# Tuning a minibinder against a 2Fe-2S ferredoxin

The target is a 2Fe-2S ferredoxin from Gammaproteobacteria.

Target sequence: MAKIIFKRGDETFDINMPEGARVVHAAHKLKLPEIPADCRGQCQCGTCHVHVDPSWLDKINPMDLDSMELFLLERSKNYDEKYSRLSCEIYITEKLDGLTLNLVDDNIKK

Starting binder sequence: SREIRRLFRKLLRIHRKGPMARRNLMAATNIISELAEESGDRRLMRRWERVRRRVEASDSNAEIRQLLIDFLEEALRSN

A model of the two together, with the target as the first chain:
């Protein structure tokens, strides 16, 4: 189990997740509007964008630079070269207990 | 349009690199659908609809990957 923490400004949302799950599953269980499941319950449309807290960047699995993940991120409104990941590409391990992610408003309708 | 062709070239390069997880193949499928629709090119849309139907019917990630590669190569070959 690892505690996954999402931040929206001053608000914090957390959930314990089993090893082998992906960060996107934590967001869906928390029903976070920034990471909707409405792509027919799947994360395939690039809707699971998060910014990884700087203190955690070196601890998560690296991104493949020539990948669909990067392709989708570069098309996103809040893309940040340093911090952006798709939460469907981050795999949870016990070493990630306390992993912290900042929510972005790519998918929030105004 | 030039932007749509640029994106097709990038998708082709990504898919030629090697095997891909199903979620990534389906993400690419959705993107190609959006781009084909945005293009306004009815012949491209018709070709894409036939390919998409085969993609949706396939249980093989290797088959889906090849279908996307073949479509992208053909689309880029048309001027």
């Amino acid at each position: 189990m690892a505690k996954i923490i999402f931040k929206r400004g001053d608000e914090t949302f957390d959930i314990n997740m089993p090893e082998g799950a992906r960060v996107v599953h934590a967001a869906h269980k928390l029903k976070l509007p920034e990471i909707p499941a409405d792509c027919r319950g799947q994360c395939q449309c690039g809707t699971c964008h998060v910014h990884v807290d700087p203190s955690w960047l070196d601890k998560i699995n690296p991104m493949d630079l020539d990948s669909m993940e990067l392709f989708l991120l570069e098309r996103s409104k809040n893309y940040d070269e340093k911090y952006s990941r798709l939460s469907c590409e981050i795999y949870i391990t016990e070493k990630l207990d306390g992993l912290t992610l900042n929510l972005v408003d790519d998918n929030i309708k105004k | 349009s030039r932007e749509i062709r640029r994106l097709f070239r990038k998708l082709l390069r990504i898919h030629r690199k090697g095997p891909m997880a199903r979620r990534n193949l389906m993400a690419a499928t959705n993107i190609i659908s959006e781009l084909a629709e945005e293009s306004g090119d009815r012949r491209l849309m018709r070709r894409w609809e036939r390919v998409r139907r085969r993609v949706e019917a396939s249980d093989s990630n290797a088959e889906i990957r090849q279908l996307l590669i073949d479509f992208l190569e053909e689309a880029l070959r048309s001027n």

All structures here are computed, and every effect on binding is a prediction drawn from the modelled interface rather than a measurement.

## The second and third helices

Problem: What does N24H do in the binder's second helix?

Solution: It gives a better predicted binder and becomes the incumbent, the design that later variants build on and are compared with. Histidine keeps asparagine's packing against target M68 and adds a hydrogen bond to target E89. That bond probably explains the gain, which comes even though binder M20 loses contact with M68.

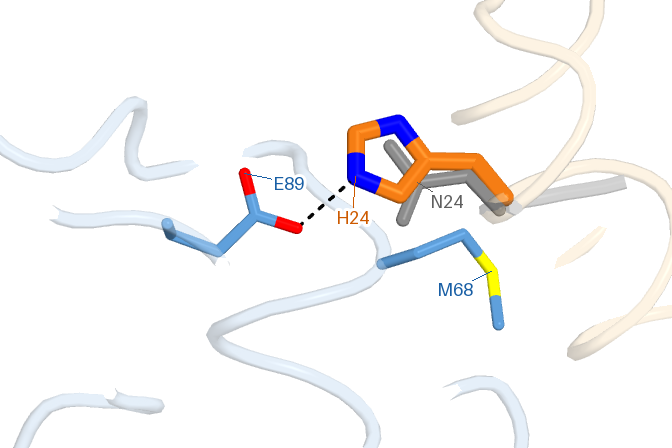
N24H beside target M68 and E89, with the old side chain in gray, the new one in orange and target residues in blue. Here and below, any dashes link polar atoms that lie close in one sampled model; a bond that most other predictions lack is treated as absent in the text.

Problem: Does E56Y, in the third helix, make a difference?

Solution: Predicted binding is about the same, so the incumbent stays. Neither glutamate nor tyrosine makes steady contact with the target, which probably leaves the new ring nothing to contribute.

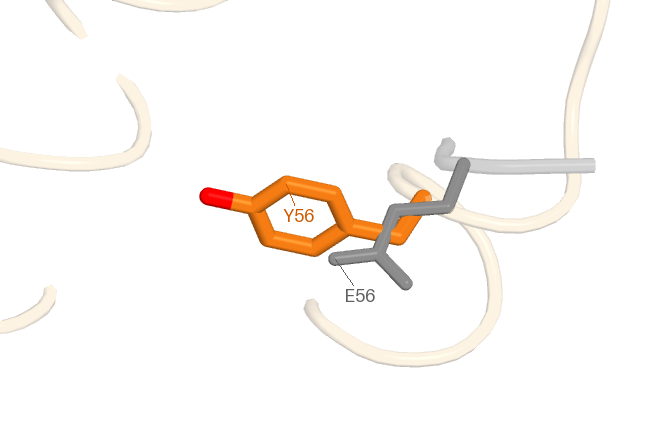
E56Y, with no target residue close enough to draw.

## Around target F71, E89 and D66

Problem: How does L7S fare near the start of the first helix?

Solution: It is an equivalent predicted binder and is not kept. Serine still rests against target F71, as leucine does, while binder I31 picks up a contact with target R75. This spot apparently does not need a large hydrophobic side chain.

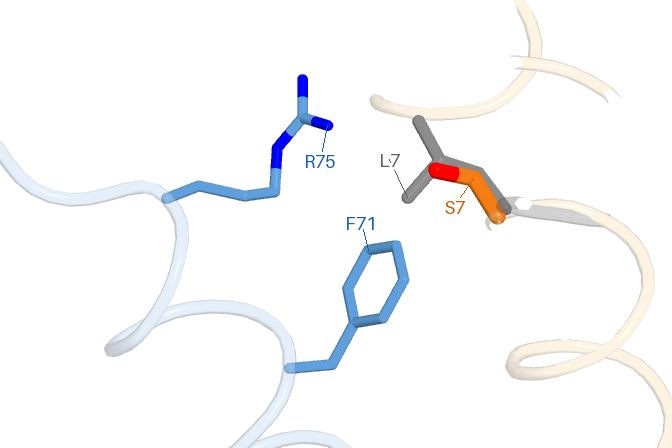
L7S with target F71 and R75.

Problem: What comes of R23H in the second helix?

Solution: The variant is a poorer predicted binder. Despite lying near the positive target R22, arginine forms a salt bridge with target E89 and a hydrogen bond to target Y91. Histidine only grazes R22, Q42, C43, Q44 and E89. Shorter and mostly uncharged, it seems unable to replace those polar links.

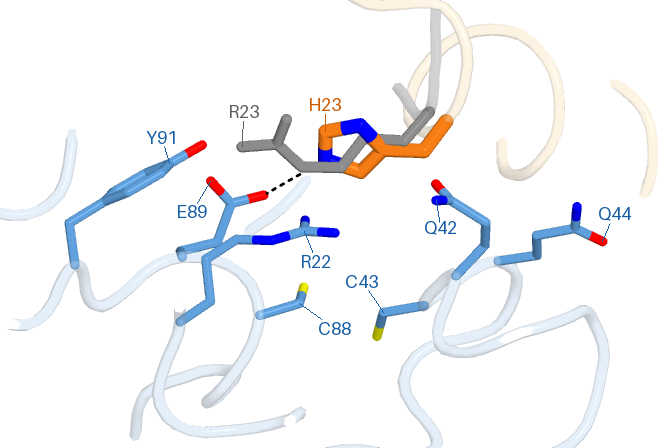
R23H among target R22, Q42, C43, Q44, C88, E89 and Y91.

Problem: And R13K, in the first helix?

Solution: The prediction hardly moves, and R13 stays. In the incumbent's model, arginine only brushes target D66, whereas lysine forms a salt bridge with it. Arginine makes that same bridge in the starting model, so the two positive residues may be interchangeable here.

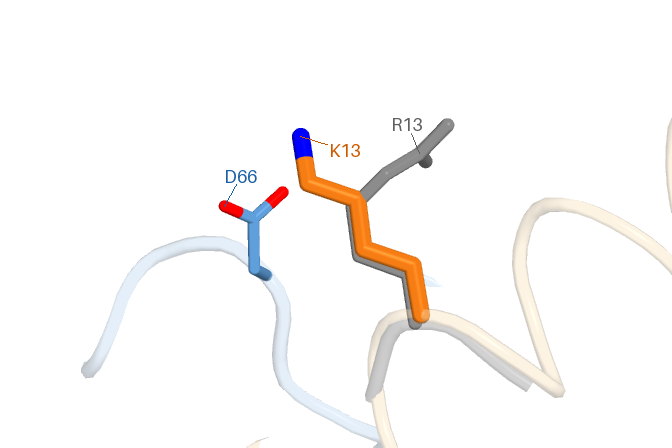
R13K next to target D66.

## Along the first helix

Problem: What happens with I14W?

Solution: It is a far poorer predicted binder. Isoleucine nestles against target S67, M68 and F71, but with tryptophan the binder cannot be placed reliably on the target. The large ring is probably too much for a closely fitted site.

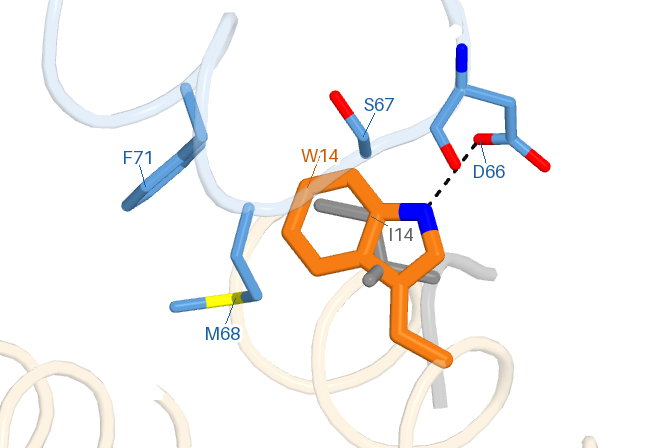
I14W with target D66, S67, M68 and F71.

Problem: One helical turn earlier, what does K10A do?

Solution: This also yields a much poorer predicted binder. Lysine lies against target F71 and forms a salt bridge with target E74. Alanine has neither the reach nor the charge for this double role, a likely reason the complex becomes uncertain.

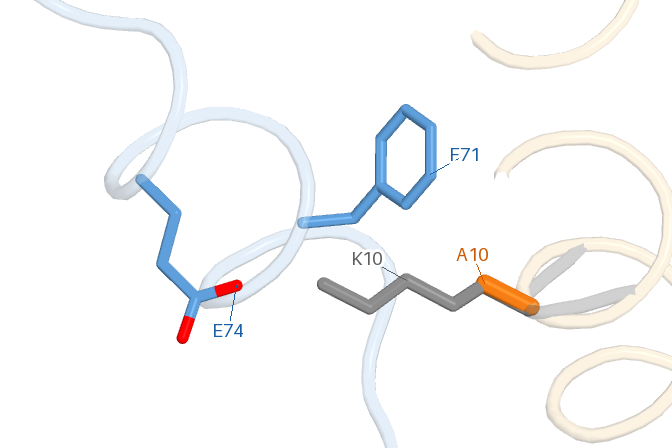
K10A laid onto the incumbent's pose, with target F71 and E74.

Problem: How does L7M compare?

Solution: It is level with the incumbent as a predicted binder, so L7 remains. Methionine keeps leucine's contact with target F71 and also reaches target R75, while binder M26 and A27 come away from target Q44. These shifts either cancel or matter little.

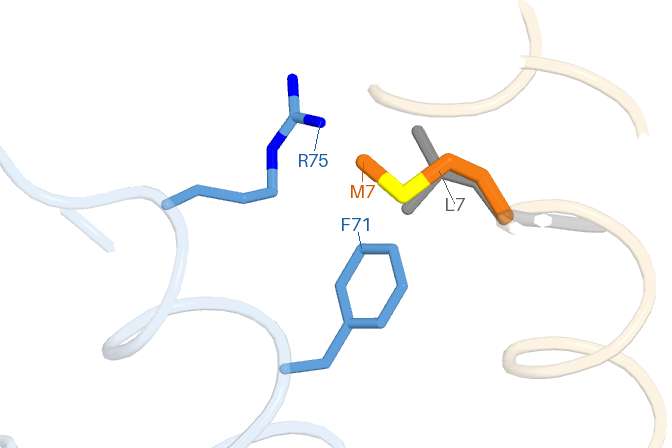
L7M beside target F71 and R75.

## Around target M68 and Q44

Problem: Back in the second helix, what is the effect of H24V?

Solution: The result is a far poorer predicted binder. Valine still packs against target M68 but cannot make histidine's hydrogen bond to target E89. Binder M26 and A27 also leave target Q44, and A27 meets target C45 instead. The starting asparagine lacks the E89 bond too, so valine's branched, nonpolar shape may carry a further cost.

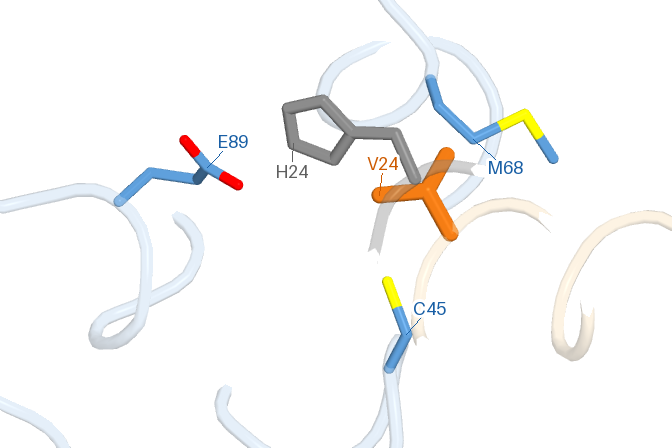
H24V with target C45, M68 and E89.

Problem: What about L11W, in the first helix?

Solution: It makes a much poorer predicted binder. Leucine fits against both target M68 and F71, and the tryptophan variant has no dependable bound arrangement. As at position 14, extra bulk probably keeps the helix from seating on this hydrophobic patch.

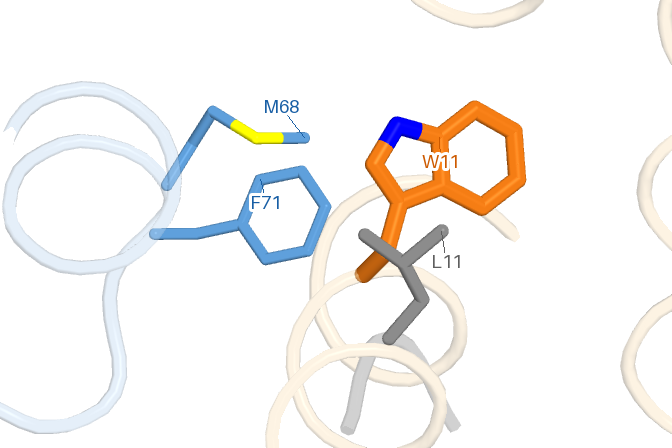
L11W alongside target M68 and F71.

Problem: How does A27T play out in the second helix?

Solution: A poorer predicted binder results. Alanine touches target Q44, whereas threonine packs against target L72, and binder M26 loses Q44 as well. L7M gives up the same Q44 contacts at no net cost, so their loss is an incomplete explanation. The larger, branched side chain may nudge the helix out of place.

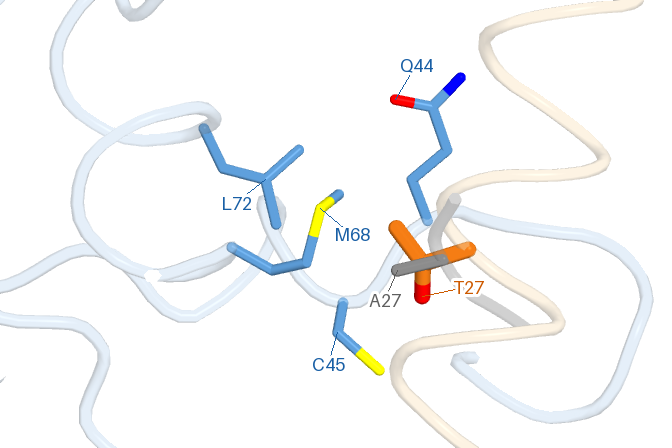
A27T among target Q44, C45, M68 and L72.

## The first helix, from target D64 to F71

Problem: What does K17L do at the end of the first helix?

Solution: It produces a far poorer predicted binder. Lysine forms a salt bridge with target D64, packs against target D66 and hydrogen-bonds to that residue's backbone. With leucine, no trustworthy pose emerges, plausibly because a nonpolar side chain offers this acidic loop neither charge nor a hydrogen-bond donor.

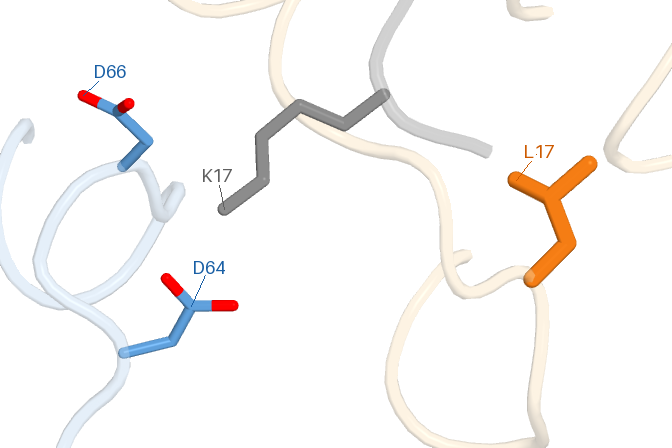
K17L laid onto the incumbent's pose, with target D64 and D66.

Problem: Where does I14Q land?

Solution: It is a much poorer predicted binder. Isoleucine's packing on target S67, M68 and F71 gives way to an uncertain complex. Glutamine is polar and tryptophan is oversized, so together they suggest that this site needs both hydrophobic character and moderate size.

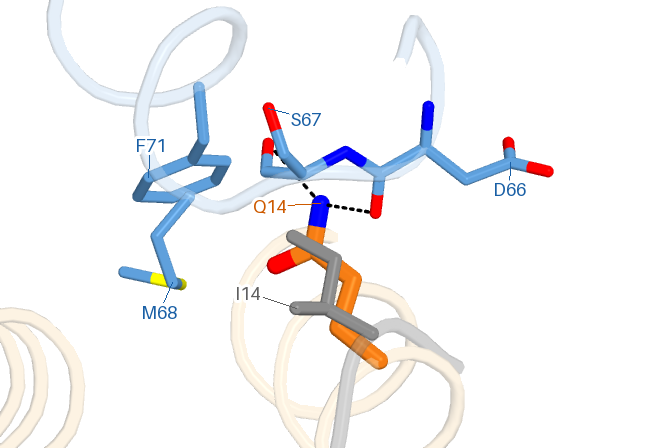
I14Q with target D66, S67, M68 and F71.

Problem: What follows from L7K?

Solution: The variant is a poorer predicted binder. Lysine barely reaches target F71, where leucine packs, and binder A27 loses target Q44. Serine and methionine are both tolerated here, so charge is a likelier cause than size, perhaps through repulsion from the nearby target R75.

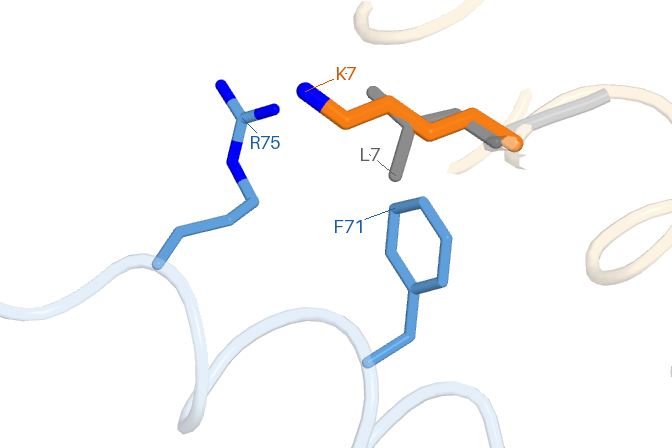
L7K near target F71 and R75.

## Along the second helix

Problem: What happens when I31P enters the middle of the second helix?

Solution: It is a better predicted binder and becomes the incumbent, with H24 carried along. Proline packs against target F71 and L72 just as isoleucine does, and binder H24 loses its contact with target M68. These contacts do not explain the gain. Proline often bends or destabilizes helices, so a changed backbone might fit better, but that is conjecture.

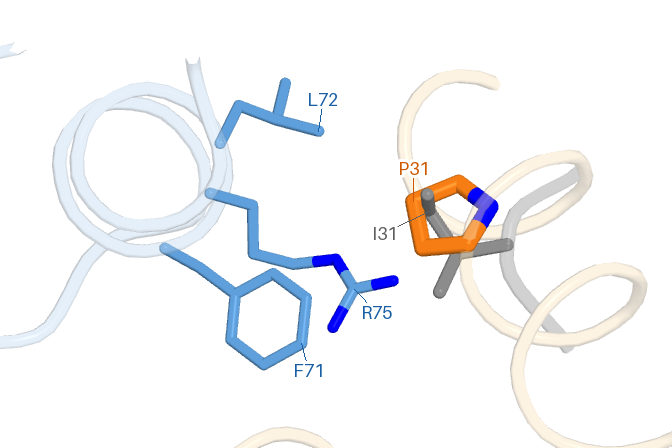
I31P with target F71, L72 and R75.

Problem: A turn further on, how does L35F do?

Solution: Against the new incumbent, it is a far poorer predicted binder. Leucine only skims target F71 and R75, yet with phenylalanine the binder's placement becomes unreliable. Such light contacts cannot account for this, though the rigid ring might crowd the interface or disturb the binder's own packing.

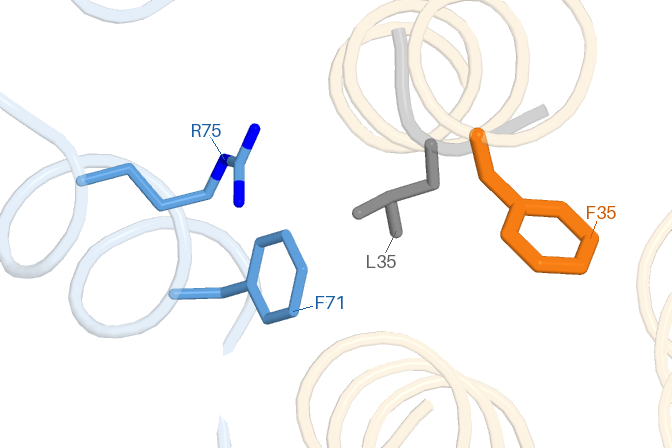
L35F laid onto the incumbent's pose, with target F71 and R75.

Problem: What does the charge reversal R23D do?

Solution: It gives a much poorer predicted binder, with no convincing bound pose. Arginine packs against target R22 despite their like charges, and keeps its links to target E89 and Y91. Aspartate might seem a good match for R22, but it is short and would probably repel E89. That fits the milder loss with histidine, which removes the positive charge without reversing it.

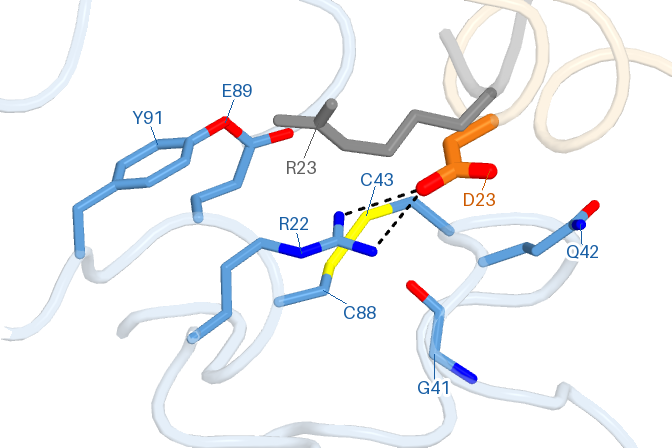
R23D among target R22, G41, Q42, C43, C88, E89 and Y91.

## What this ferredoxin wants from a binder

The best design overall is N24H+I31P, a far better predicted binder than the starting design, with a confidently modelled interface.

Final binder sequence: SREIRRLFRKLLRIHRKGPMARRHLMAATNPISELAEESGDRRLMRRWERVRRRVEASDSNAEIRQLLIDFLEEALRSN

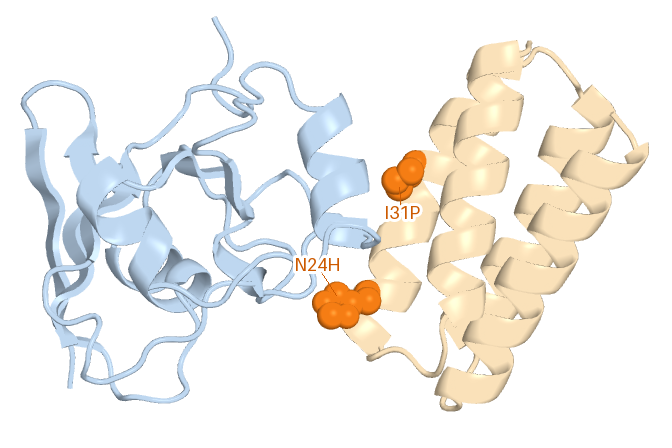
The final complex, with the target in pale blue, the binder in pale orange and the side chains that differ from the start as orange spheres.

The predictions favor a close hydrophobic fit over target M68, F71 and L72. Binder L11 and I14 cover M68 and F71, A28 rests on M68, and P31 meets F71 and L72. Medium aliphatic side chains suit positions 11 and 14, and alanine is preferred to threonine at 27. Proline is favored at 31, though for unclear reasons that may not transfer to other binders.

Around that patch, the models favor long, positive side chains facing the target's acids: binder K10 with target E74, K17 with D64, and R23 with E89. Histidine at binder position 24 adds another hydrogen bond to E89. In the final model, binder E34 and E38 also form salt bridges with target R75, although no mutation tests their value.

There is some freedom elsewhere in the binder. Position 7 accepts leucine, methionine or serine, position 13 takes arginine or lysine, and position 56 tolerates tyrosine away from the interface.

The predictions argue against bulky aromatics at binder positions 11, 14 and 35, glutamine at 14, lysine at 7, valine at 24, and removing or reversing the positive charge at 10, 17 or 23.